Reading an antibody interface with a zinc-ribbon protein

The target is a zinc-ribbon domain-containing protein from Eubacteriales: MMKCDCEERIGLEINSYNLFINLKDFFEQQEQEGLFLDIKVDEPYYLWRNGNREVAYYATKWYKCKCCGCLWEFEYPDFPQKGFVKKYKDGIYNGTQVIDSKIK

The starting binder is an antibody Fv: VH: EVQLVESGGGLVQPGGSLRLSCAASGFTIDDDNLVWVRQAPGKGLEWVAFIDVNDDETYYADTMKGRFTISRDNSKNTLYLQMNSLRAEDTAVYYCTRRYKSPKDTPVWGQGTLVTVSS VL: DIQMTQSPSSLSASVGDRVTITCSASSSHGRIYWYQQKPGKSPKPWIYRTHNLDSGVPSRFSGSGSGTDFTLTISSLQPEDFATYYCQHSDFFSLTFGQGTKVEIK

Structure prediction before any mutation:
């Protein structure tokens, strides 16, 4: 029977290089062992609009757990931005932060 | 209007020191991450130093470590680069720039200030 | 040490040509940005996070790629596109620029 420990894990901000490497190795190991699927990132975590201009940031990786179906969103650090991991327990992505700016 | 203006460049002998300034207007430097980038004549771009607005941690490219110091003075809205033990290979135009932090942030580059390290 | 290989280092093309500039990084874990620089001017942000055009960048420009290999494409070269283009890779503690590609128009 396939087991996971996703319920015991939480999202976090990546504030050190060692933490980043440990997280990267963890997710890659889960994928290699067949517990997590590396799936297409098709929703941005950040969307800004100003009239005709749209700016979207997409996370580096999404992983879906085959056991519990939760979705993991993993944004690698993009110096000087530090990155993050977020969990979506029901596997439904709702993490897009939308900011609309008025057109002058 | 958002602007960055570098100053303090000039001619200096090897082993000498020079302090560059980057005056910001249209935004406050305690809100944004600023980076020093340089370009040797006829060459490409090379990052130099960065100071994180949130905790004032400083970061340097390996080749500048120990010789250059980035700092800021929020009361003057100005970023600084202290350059010591200068070498001929430090000859470049030095730019300060504001990087993206979020999609709404428009990157800004200054016009640059030339540093020439020569006997 | 992150290494960035940008090619070609220069090219010459006619108005209307399709131009492709490539950039390869020694790390697959960072983000790619592109800059345009004209002689005597500071670099201008051009493409951020691989494919997003900066404000005012004409739609004939596009960026693509993933992992270690990235491209900037000009679908129909115009006279105002004469410039040097730089890719820039960023990851946890480093920013690395490619050596640049000079685009000349005949």
């Amino acid at each position: 029977m396939m087991k996971c420990d996703c319920e015991e894990r939480i999202g976090l901000e990546i504030n050190s290089y060692n933490l980043f490497i440990n997280l990267k190795d963890f997710f890659e190991q889960q994928e290699q062992e067949g517990l997590f699927l590396d799936i297409k990132v098709d929703e941005p975590y950040y969307l800004w609009r100003n009239g005709n201009r749209e700016v979207a940031y997409y996370a580096t990786k999404w992983y879906k757990c085959k056991c519990c179906g939760c979705l993991w969103e993993f944004e690698y650090p993009d110096f000087p931005q530090k990155g993050f991991v977020k969990k979506y327990k029901d596997g439904i992505y709702n993490g897009t932060q939308v900011i609309d700016s008025k057109i002058k | 209007e958002v602007q960055l203006v570098e100053s303090g460049g000039g001619l200096v002998q090897p082993g000498g020191s020079l302090r560059l300034s980057c005056a910001a207007s249209g935004f406050t430097i305690d809100d944004d991450n600023l980076v020093w980038v340089r370009q040797a004549p006829g060459k490409g771009l090379e990052w130099v130093a960065f100071i994180d607005v949130n905790d004032d941690e400083t970061y340097y490219a390996d080749t500048m470590k120990g010789r250059f110091t980035i700092s800021r003075d929020n009361s003057k809205n100005t970023l600084y680069l202290q350059m010591n033990s200068l070498r001929a290979e430090d000859t470049a135009v030095y730019y300060c720039t504001r990087r993206y932090k979020s999609p709404k942030d428009t990157p800004v580059w200054g016009q640059g200030t030339l540093v020439t390290v020569s006997s | 040490d992150i290494q960035m290989t940008q090619s070609p280092s220069s090219l010459s093309a006619s108005v209307g040509d399709r131009v492709t500039i490539t950039c390869s990084a020694s790390s697959s874990h960072g983000r790619i940005y592109w800059y345009q620089q004209k002689p005597g001017k500071s670099p201008k942000p051009w493409i951020y996070r691989t494919h997003n055009l900066d404000s005012g960048v004409p739609s004939r420009f596009s960026g693509s790629g993933s992992g270690t290999d990235f491209t900037l494409t000009i679908s129909s070269l115009q006279p105002e596109d004469f410039a040097t283009y730089y890719c820039q890779h960023s990851d946890f503690f480093s920013l690395t620029f490619g050596q640049g590609t000079k685009v000349e128009i005949k």

Numbering runs sequentially along each chain. The site combines a target loop, Tyr76 to Lys82, with strands bearing Tyr46, Trp48, Val55, Tyr57 and Glu75, and a helix bearing Tyr17 and Phe20. At the start, heavy-chain CDR-H3 reaches across the strands, while light-chain Arg31 and Arg49 meet the target's Glu75 and Asp78. All structures and outcomes here are computed, so they are plausible predictions that no measurement has confirmed.

What happens when a candidate combines heavy-chain Ser102Pro and Asp105Pro with light-chain Phe93Tyr?

Prediction: affinity is higher, and this becomes the current lead. In CDR-H3, Pro102 keeps serine's contact with target Tyr46 and adds Tyr57, while Pro105 lies against target Trp48 and Val55, where aspartate had no stable partner. Light-chain Tyr93 settles against target Tyr17, though heavy-chain Pro103 gives up its aromatic contacts. Rigid, nonpolar prolines plausibly suit the strands, but no single mutation can take the credit.

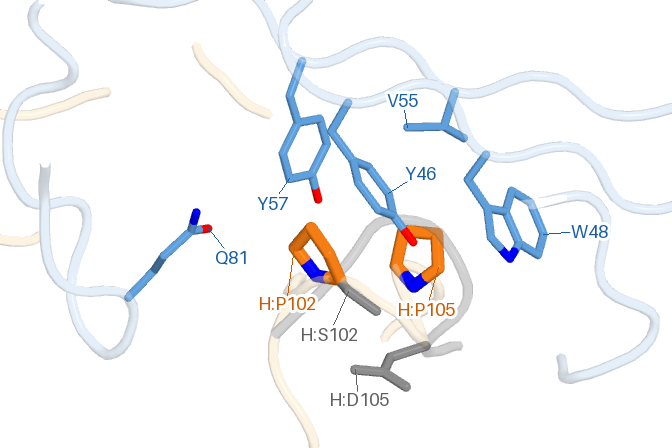
Heavy-chain Ser102Pro and Asp105Pro beside target Tyr46, Trp48, Val55 and Tyr57, with old side chains gray, new ones orange and target residues blue. Each close-up shows one of several predicted models, with close polar atoms joined by dashes; some don't hold up in repeat predictions, and the text doesn't count them.

What follows from heavy-chain Tyr100Trp and Pro105Ser together with light-chain Leu95Ile?

Prediction: affinity is much lower than the current lead's. Trp100 gains a backbone hydrogen bond to target Gln81, but Ser105 leaves target Trp48 and Val55, and Ile95 leaves target Phe79. The lost nonpolar packing may outweigh the new bond.

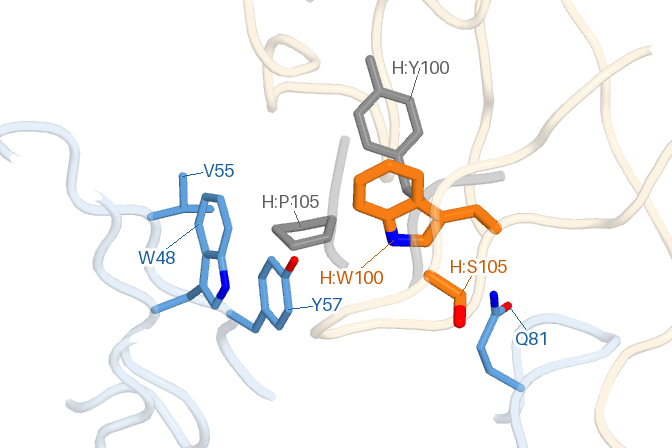
Heavy-chain Tyr100Trp and Pro105Ser with target Trp48, Val55, Tyr57 and Gln81.

How does light-chain Leu95Asn fare alone?

Prediction: affinity falls far lower. This CDR-L3 leucine rests against target Phe79, and a polar amide is probably a poor partner for that ring. The candidate cannot be placed reliably on the target, so its contacts remain unknown.

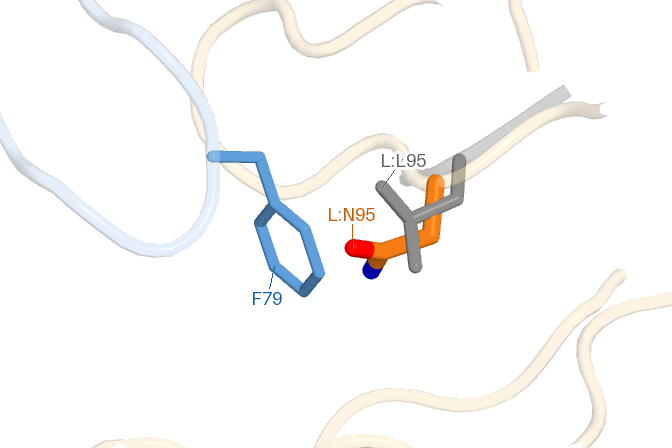
Light-chain Leu95Asn, overlaid on the earlier design's pose, near target Phe79.

What does heavy-chain Pro105Tyr do?

Prediction: affinity is lower. Proline's packing against target Trp48 and Val55 disappears, and tyrosine finds no lasting replacement. Heavy-chain Pro103 picks up target Tyr46 and Ile99, suggesting that the loop shifts without recovering what it loses.

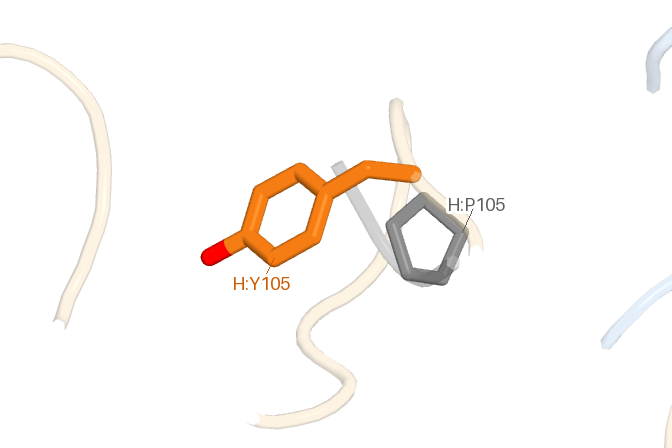
Heavy-chain Pro105Tyr, with the old binder overlaid on the new pose and no target residue near enough to draw.

How do light-chain Phe92Gln and Ser94Pro compare with the current lead?

Prediction: affinity is about level, and the lead stays. Phe92 covers target Ile14 through Tyr17 and Pro77, whereas glutamine keeps only Tyr17. Pro94 drops serine's faint contact with target Phe79. Nearby, light-chain Ser90 gains a backbone hydrogen bond to that phenylalanine and light-chain Asp91 meets target Tyr17, perhaps compensating.

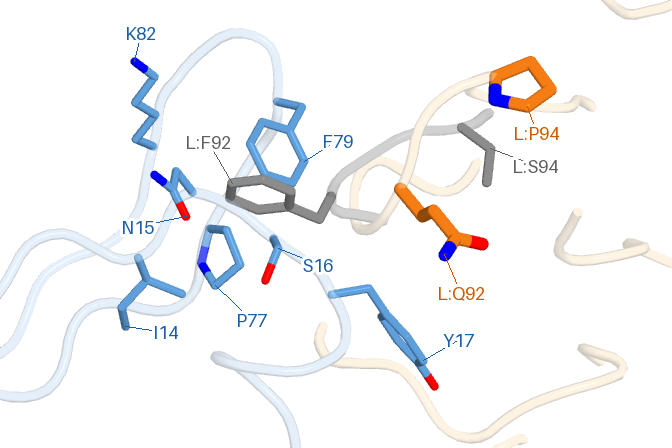
Light-chain Phe92Gln and Ser94Pro with target Ile14 through Tyr17, Pro77 and Phe79.

What about light-chain Ser55Asp, Asp91Glu and Ser94Lys together?

Prediction: this candidate has much lower affinity. Asp55 in CDR-L2 adds a salt bridge to target Arg53, while Glu91 only grazes the target and Lys94 has no settled contact. Meanwhile heavy-chain Phe50, Asp52 and Pro105 lose target Phe79, Lys82 and Val55, respectively. Those losses may explain the drop, but which mutation causes them is unclear.

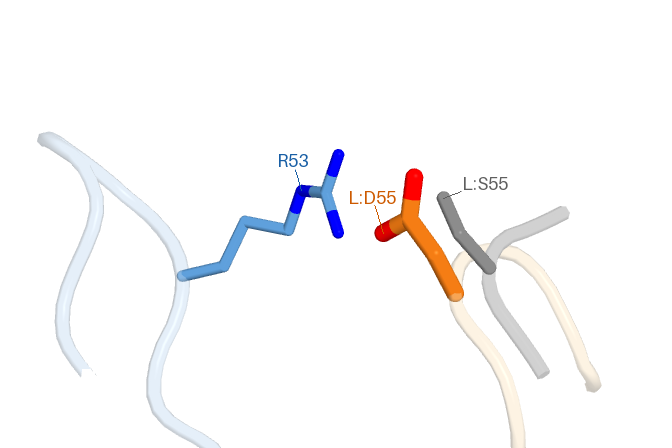
Light-chain Ser55Asp beside target Arg53.

What is the effect of light-chain Leu95Ile by itself?

Prediction: affinity is lower. The contact with target Phe79 goes, as does the salt bridge between heavy-chain Asp52 and target Lys82. Isoleucine is as nonpolar as leucine but branches closer to the backbone, so shape appears to matter here as well as polarity.

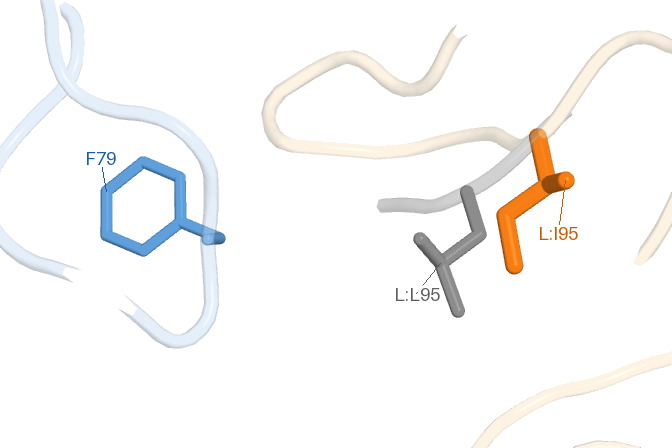
Light-chain Leu95Ile beside target Phe79.

What comes of pairing heavy-chain Arg99Pro with Tyr100His?

Prediction: affinity is higher, making this candidate the current lead. Pro99 surrenders arginine's hydrogen bond to the target Phe79 backbone and its packing on Pro80. However, His100 both packs against and hydrogen-bonds to target Tyr57, which tyrosine only brushed. Heavy-chain Lys101 also gains a backbone hydrogen bond to target Tyr57 and a salt bridge to Asp78. The pair may reshape CDR-H3 favorably, though their contributions cannot be separated.

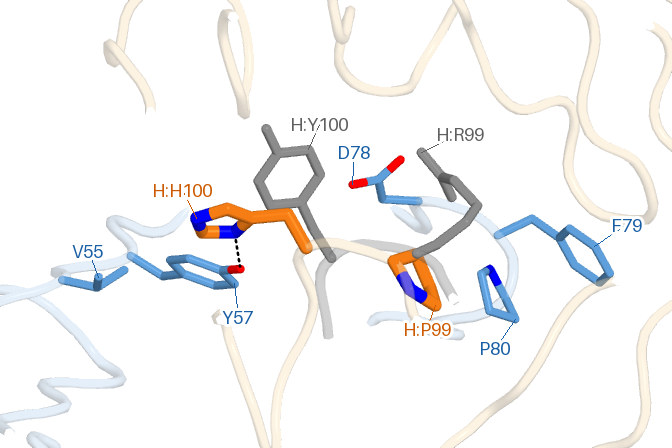
Heavy-chain Arg99Pro and Tyr100His with target Tyr57, Asp78, Phe79 and Pro80.

What happens with the charge reversal heavy-chain Lys101Asp?

Prediction: affinity ends up far lower. Lysine's bonds to target Tyr57 and Asp78 vanish, leaving aspartate only glancing contacts with Tyr57 and Gln81. Heavy-chain His100 also loses its backbone bond to target Tyr57. Repulsion from the target's acidic Asp78 is a likely cause.

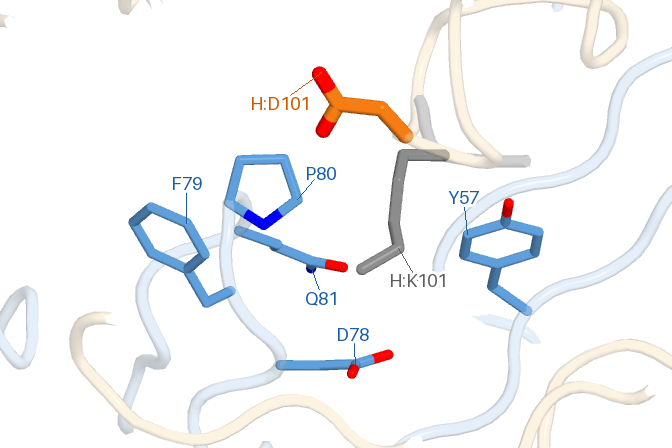
Heavy-chain Lys101Asp with target Tyr57, Asp78 and Gln81.

Where does heavy-chain Pro103Met leave the binder?

Prediction: affinity is lower. Methionine packs against target Tyr46 and Ile99, but proline's backbone hydrogen bond to Tyr46 is gone. Heavy-chain His100 loses its backbone bond to target Tyr57, and heavy-chain Lys101 its bridge to target Asp78. Proline may help hold its neighbors in position.

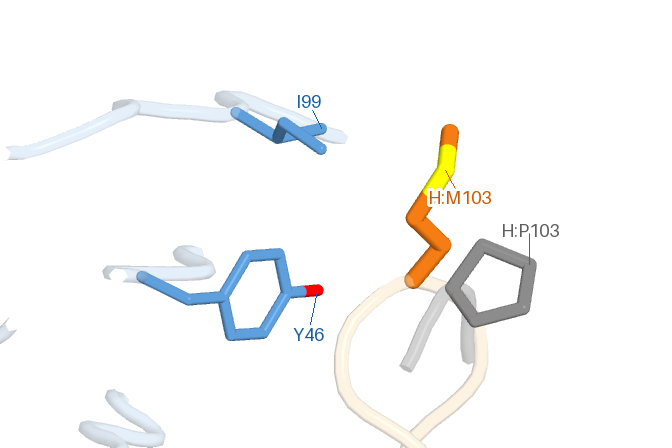
Heavy-chain Pro103Met beside target Tyr46 and Ile99.

What does light-chain Arg31Pro do in CDR-L1?

Prediction: the mutation gives lower affinity. Arginine hydrogen-bonds to target Thr60 and the Tyr58 backbone, and pairs with Glu75. Proline retains only the packing against target Asp78. This polar, acidic patch seems to call for a long, positively charged hydrogen-bond donor.

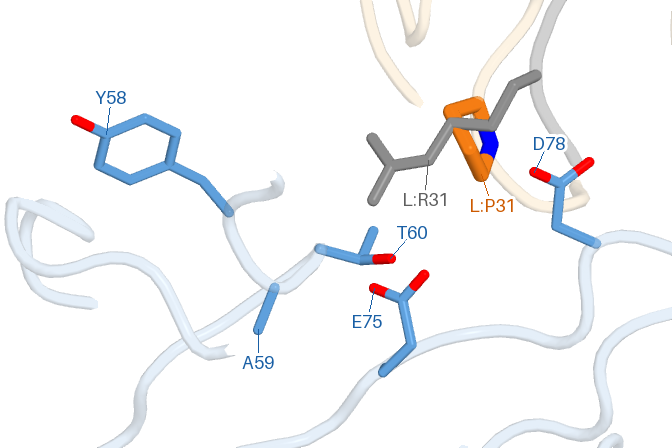
Light-chain Arg31Pro with target Tyr58, Thr60, Glu75 and Asp78.

And light-chain Asp91Glu on its own?

Prediction: affinity is essentially unchanged, so the current lead remains. Aspartate skims target Phe79, and glutamate additionally skims Tyr17 and Phe20. Light-chain Tyr93 trades target Tyr17 for Phe79. Neither acid engages the target firmly, which may be why the extra length matters little.

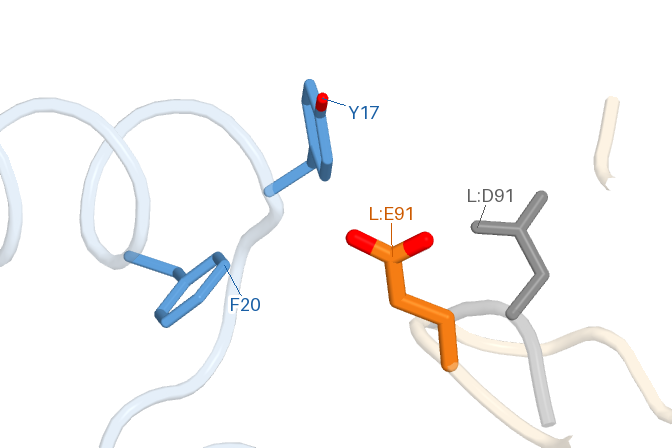
Light-chain Asp91Glu near target Tyr17 and Phe20.

How does a candidate with heavy-chain Tyr59Thr and Pro105Phe plus light-chain Arg49Asp fare?

Prediction: its affinity is lower. Thr59 still touches target Phe79, and Phe105 preserves proline's packing on target Tyr46, Trp48, Val55 and Tyr57. Asp49, in CDR-L2, loses arginine's salt bridges to target Glu75 and Asp78 and its bond to the Tyr58 backbone. Placing an acid beside acids is the likeliest explanation, although this mutation is not isolated.

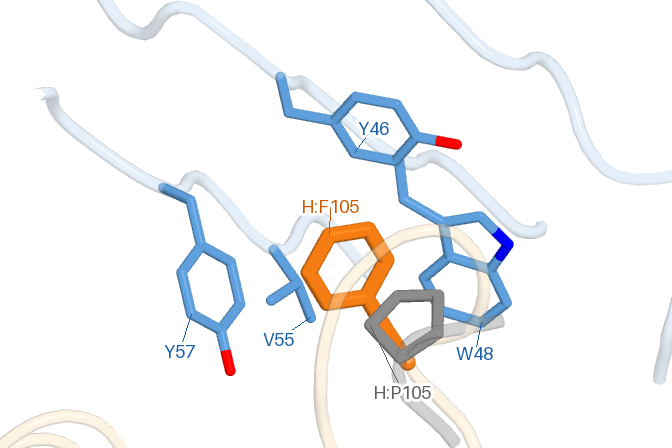
Heavy-chain Pro105Phe with target Tyr46, Trp48, Val55 and Tyr57.

What is the result of light-chain Ser55Arg?

Prediction: affinity barely moves, and the mutation is not kept. Like serine, arginine lies against target Arg53, now bringing like charges together. Light-chain Asp54 gains a salt bridge to that same target residue, possibly offsetting the repulsion.

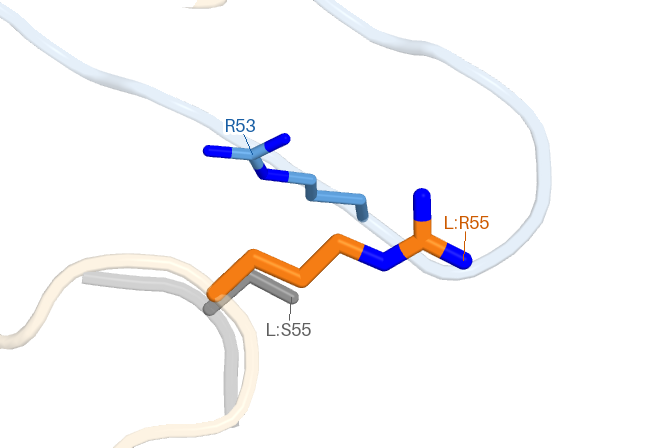
Light-chain Ser55Arg beside target Arg53.

What about heavy-chain Asn33Asp in CDR-H1?

Prediction: affinity is higher, and this candidate takes over as the current lead. Aspartate packs against target Pro80, where asparagine has no consistent contact in the preceding lead. Yet target Asp78 loses its salt bridge with heavy-chain Lys101 and its hydrogen bond with light-chain Ser90. The contacts do not readily explain the gain.

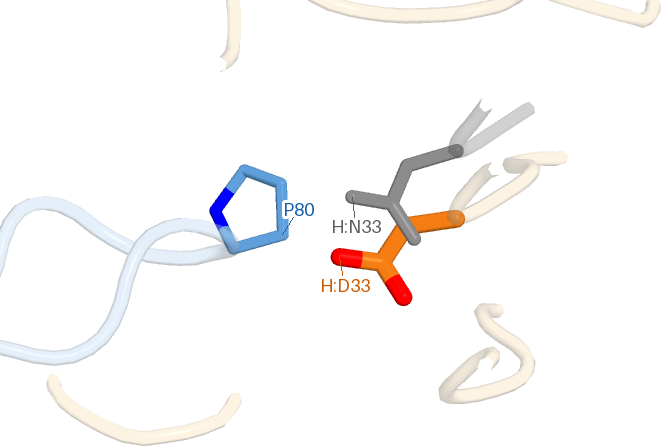
Heavy-chain Asn33Asp beside target Pro80.

How does light-chain Ser90Asp affect the interface?

Prediction: affinity is sharply lower. This CDR-L3 serine packs against target Phe79 and hydrogen-bonds to its backbone. Aspartate keeps the packing but loses the bond and presses a negative charge against target Asp78, probably creating repulsion.

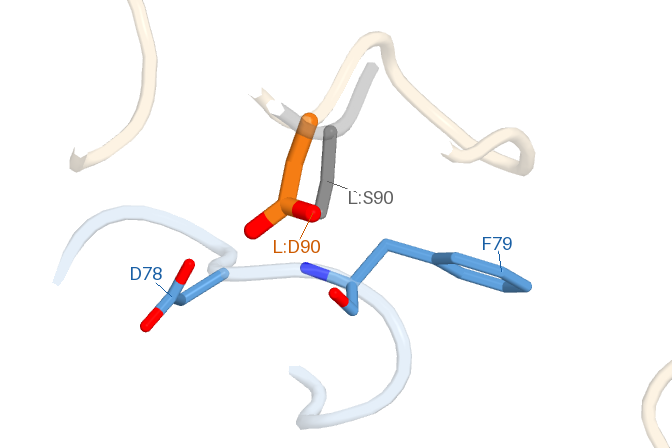
Light-chain Ser90Asp with target Asp78 and Phe79.

The best design overall carries heavy-chain Asn33Asp, Arg99Pro, Tyr100His, Ser102Pro and Asp105Pro with light-chain Phe93Tyr. Its predicted affinity is much higher than the starting binder's, and its interface is modelled with confidence.

Its sequence is: VH: EVQLVESGGGLVQPGGSLRLSCAASGFTIDDDDLVWVRQAPGKGLEWVAFIDVNDDETYYADTMKGRFTISRDNSKNTLYLQMNSLRAEDTAVYYCTRPHKPPKPTPVWGQGTLVTVSS VL: DIQMTQSPSSLSASVGDRVTITCSASSSHGRIYWYQQKPGKSPKPWIYRTHNLDSGVPSRFSGSGSGTDFTLTISSLQPEDFATYYCQHSDFYSLTFGQGTKVEIK

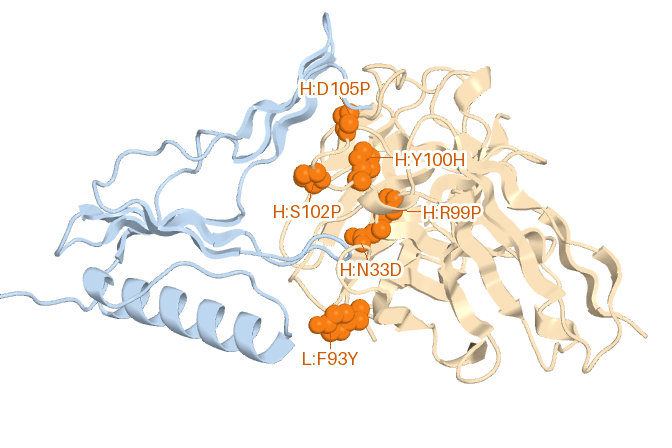
The final complex, with the target pale blue, the binder pale orange and side chains that differ from the start as orange spheres.

What, then, does this target want? Around its Glu75 and Asp78, the predictions favor positive charge and hydrogen-bond donors: light-chain Arg31 and Arg49, supported by light-chain Tyr33 and the small, neutral Ser90. Heavy-chain position 101 favors lysine over aspartate, even though its salt bridge does not persist.

At the target's Phe79 and Pro80, they favor close packing, with leucine at light-chain 95 and aspartate at heavy-chain 33, alongside heavy-chain Phe50. Across the target's Tyr46, Trp48, Val55 and Tyr57, they favor a proline-rich CDR-H3, with prolines at heavy-chain 102, 103 and 105 and the Pro99 and His100 pair preceding them. Light-chain 55 and 91 tolerate the single changes tried.

The predictions argue against acids facing target Asp78, against asparagine or isoleucine at light-chain 95, and against methionine at heavy-chain 103 or tyrosine at heavy-chain 105. A new contact is best weighed against whatever the rest of the interface gives up to make it.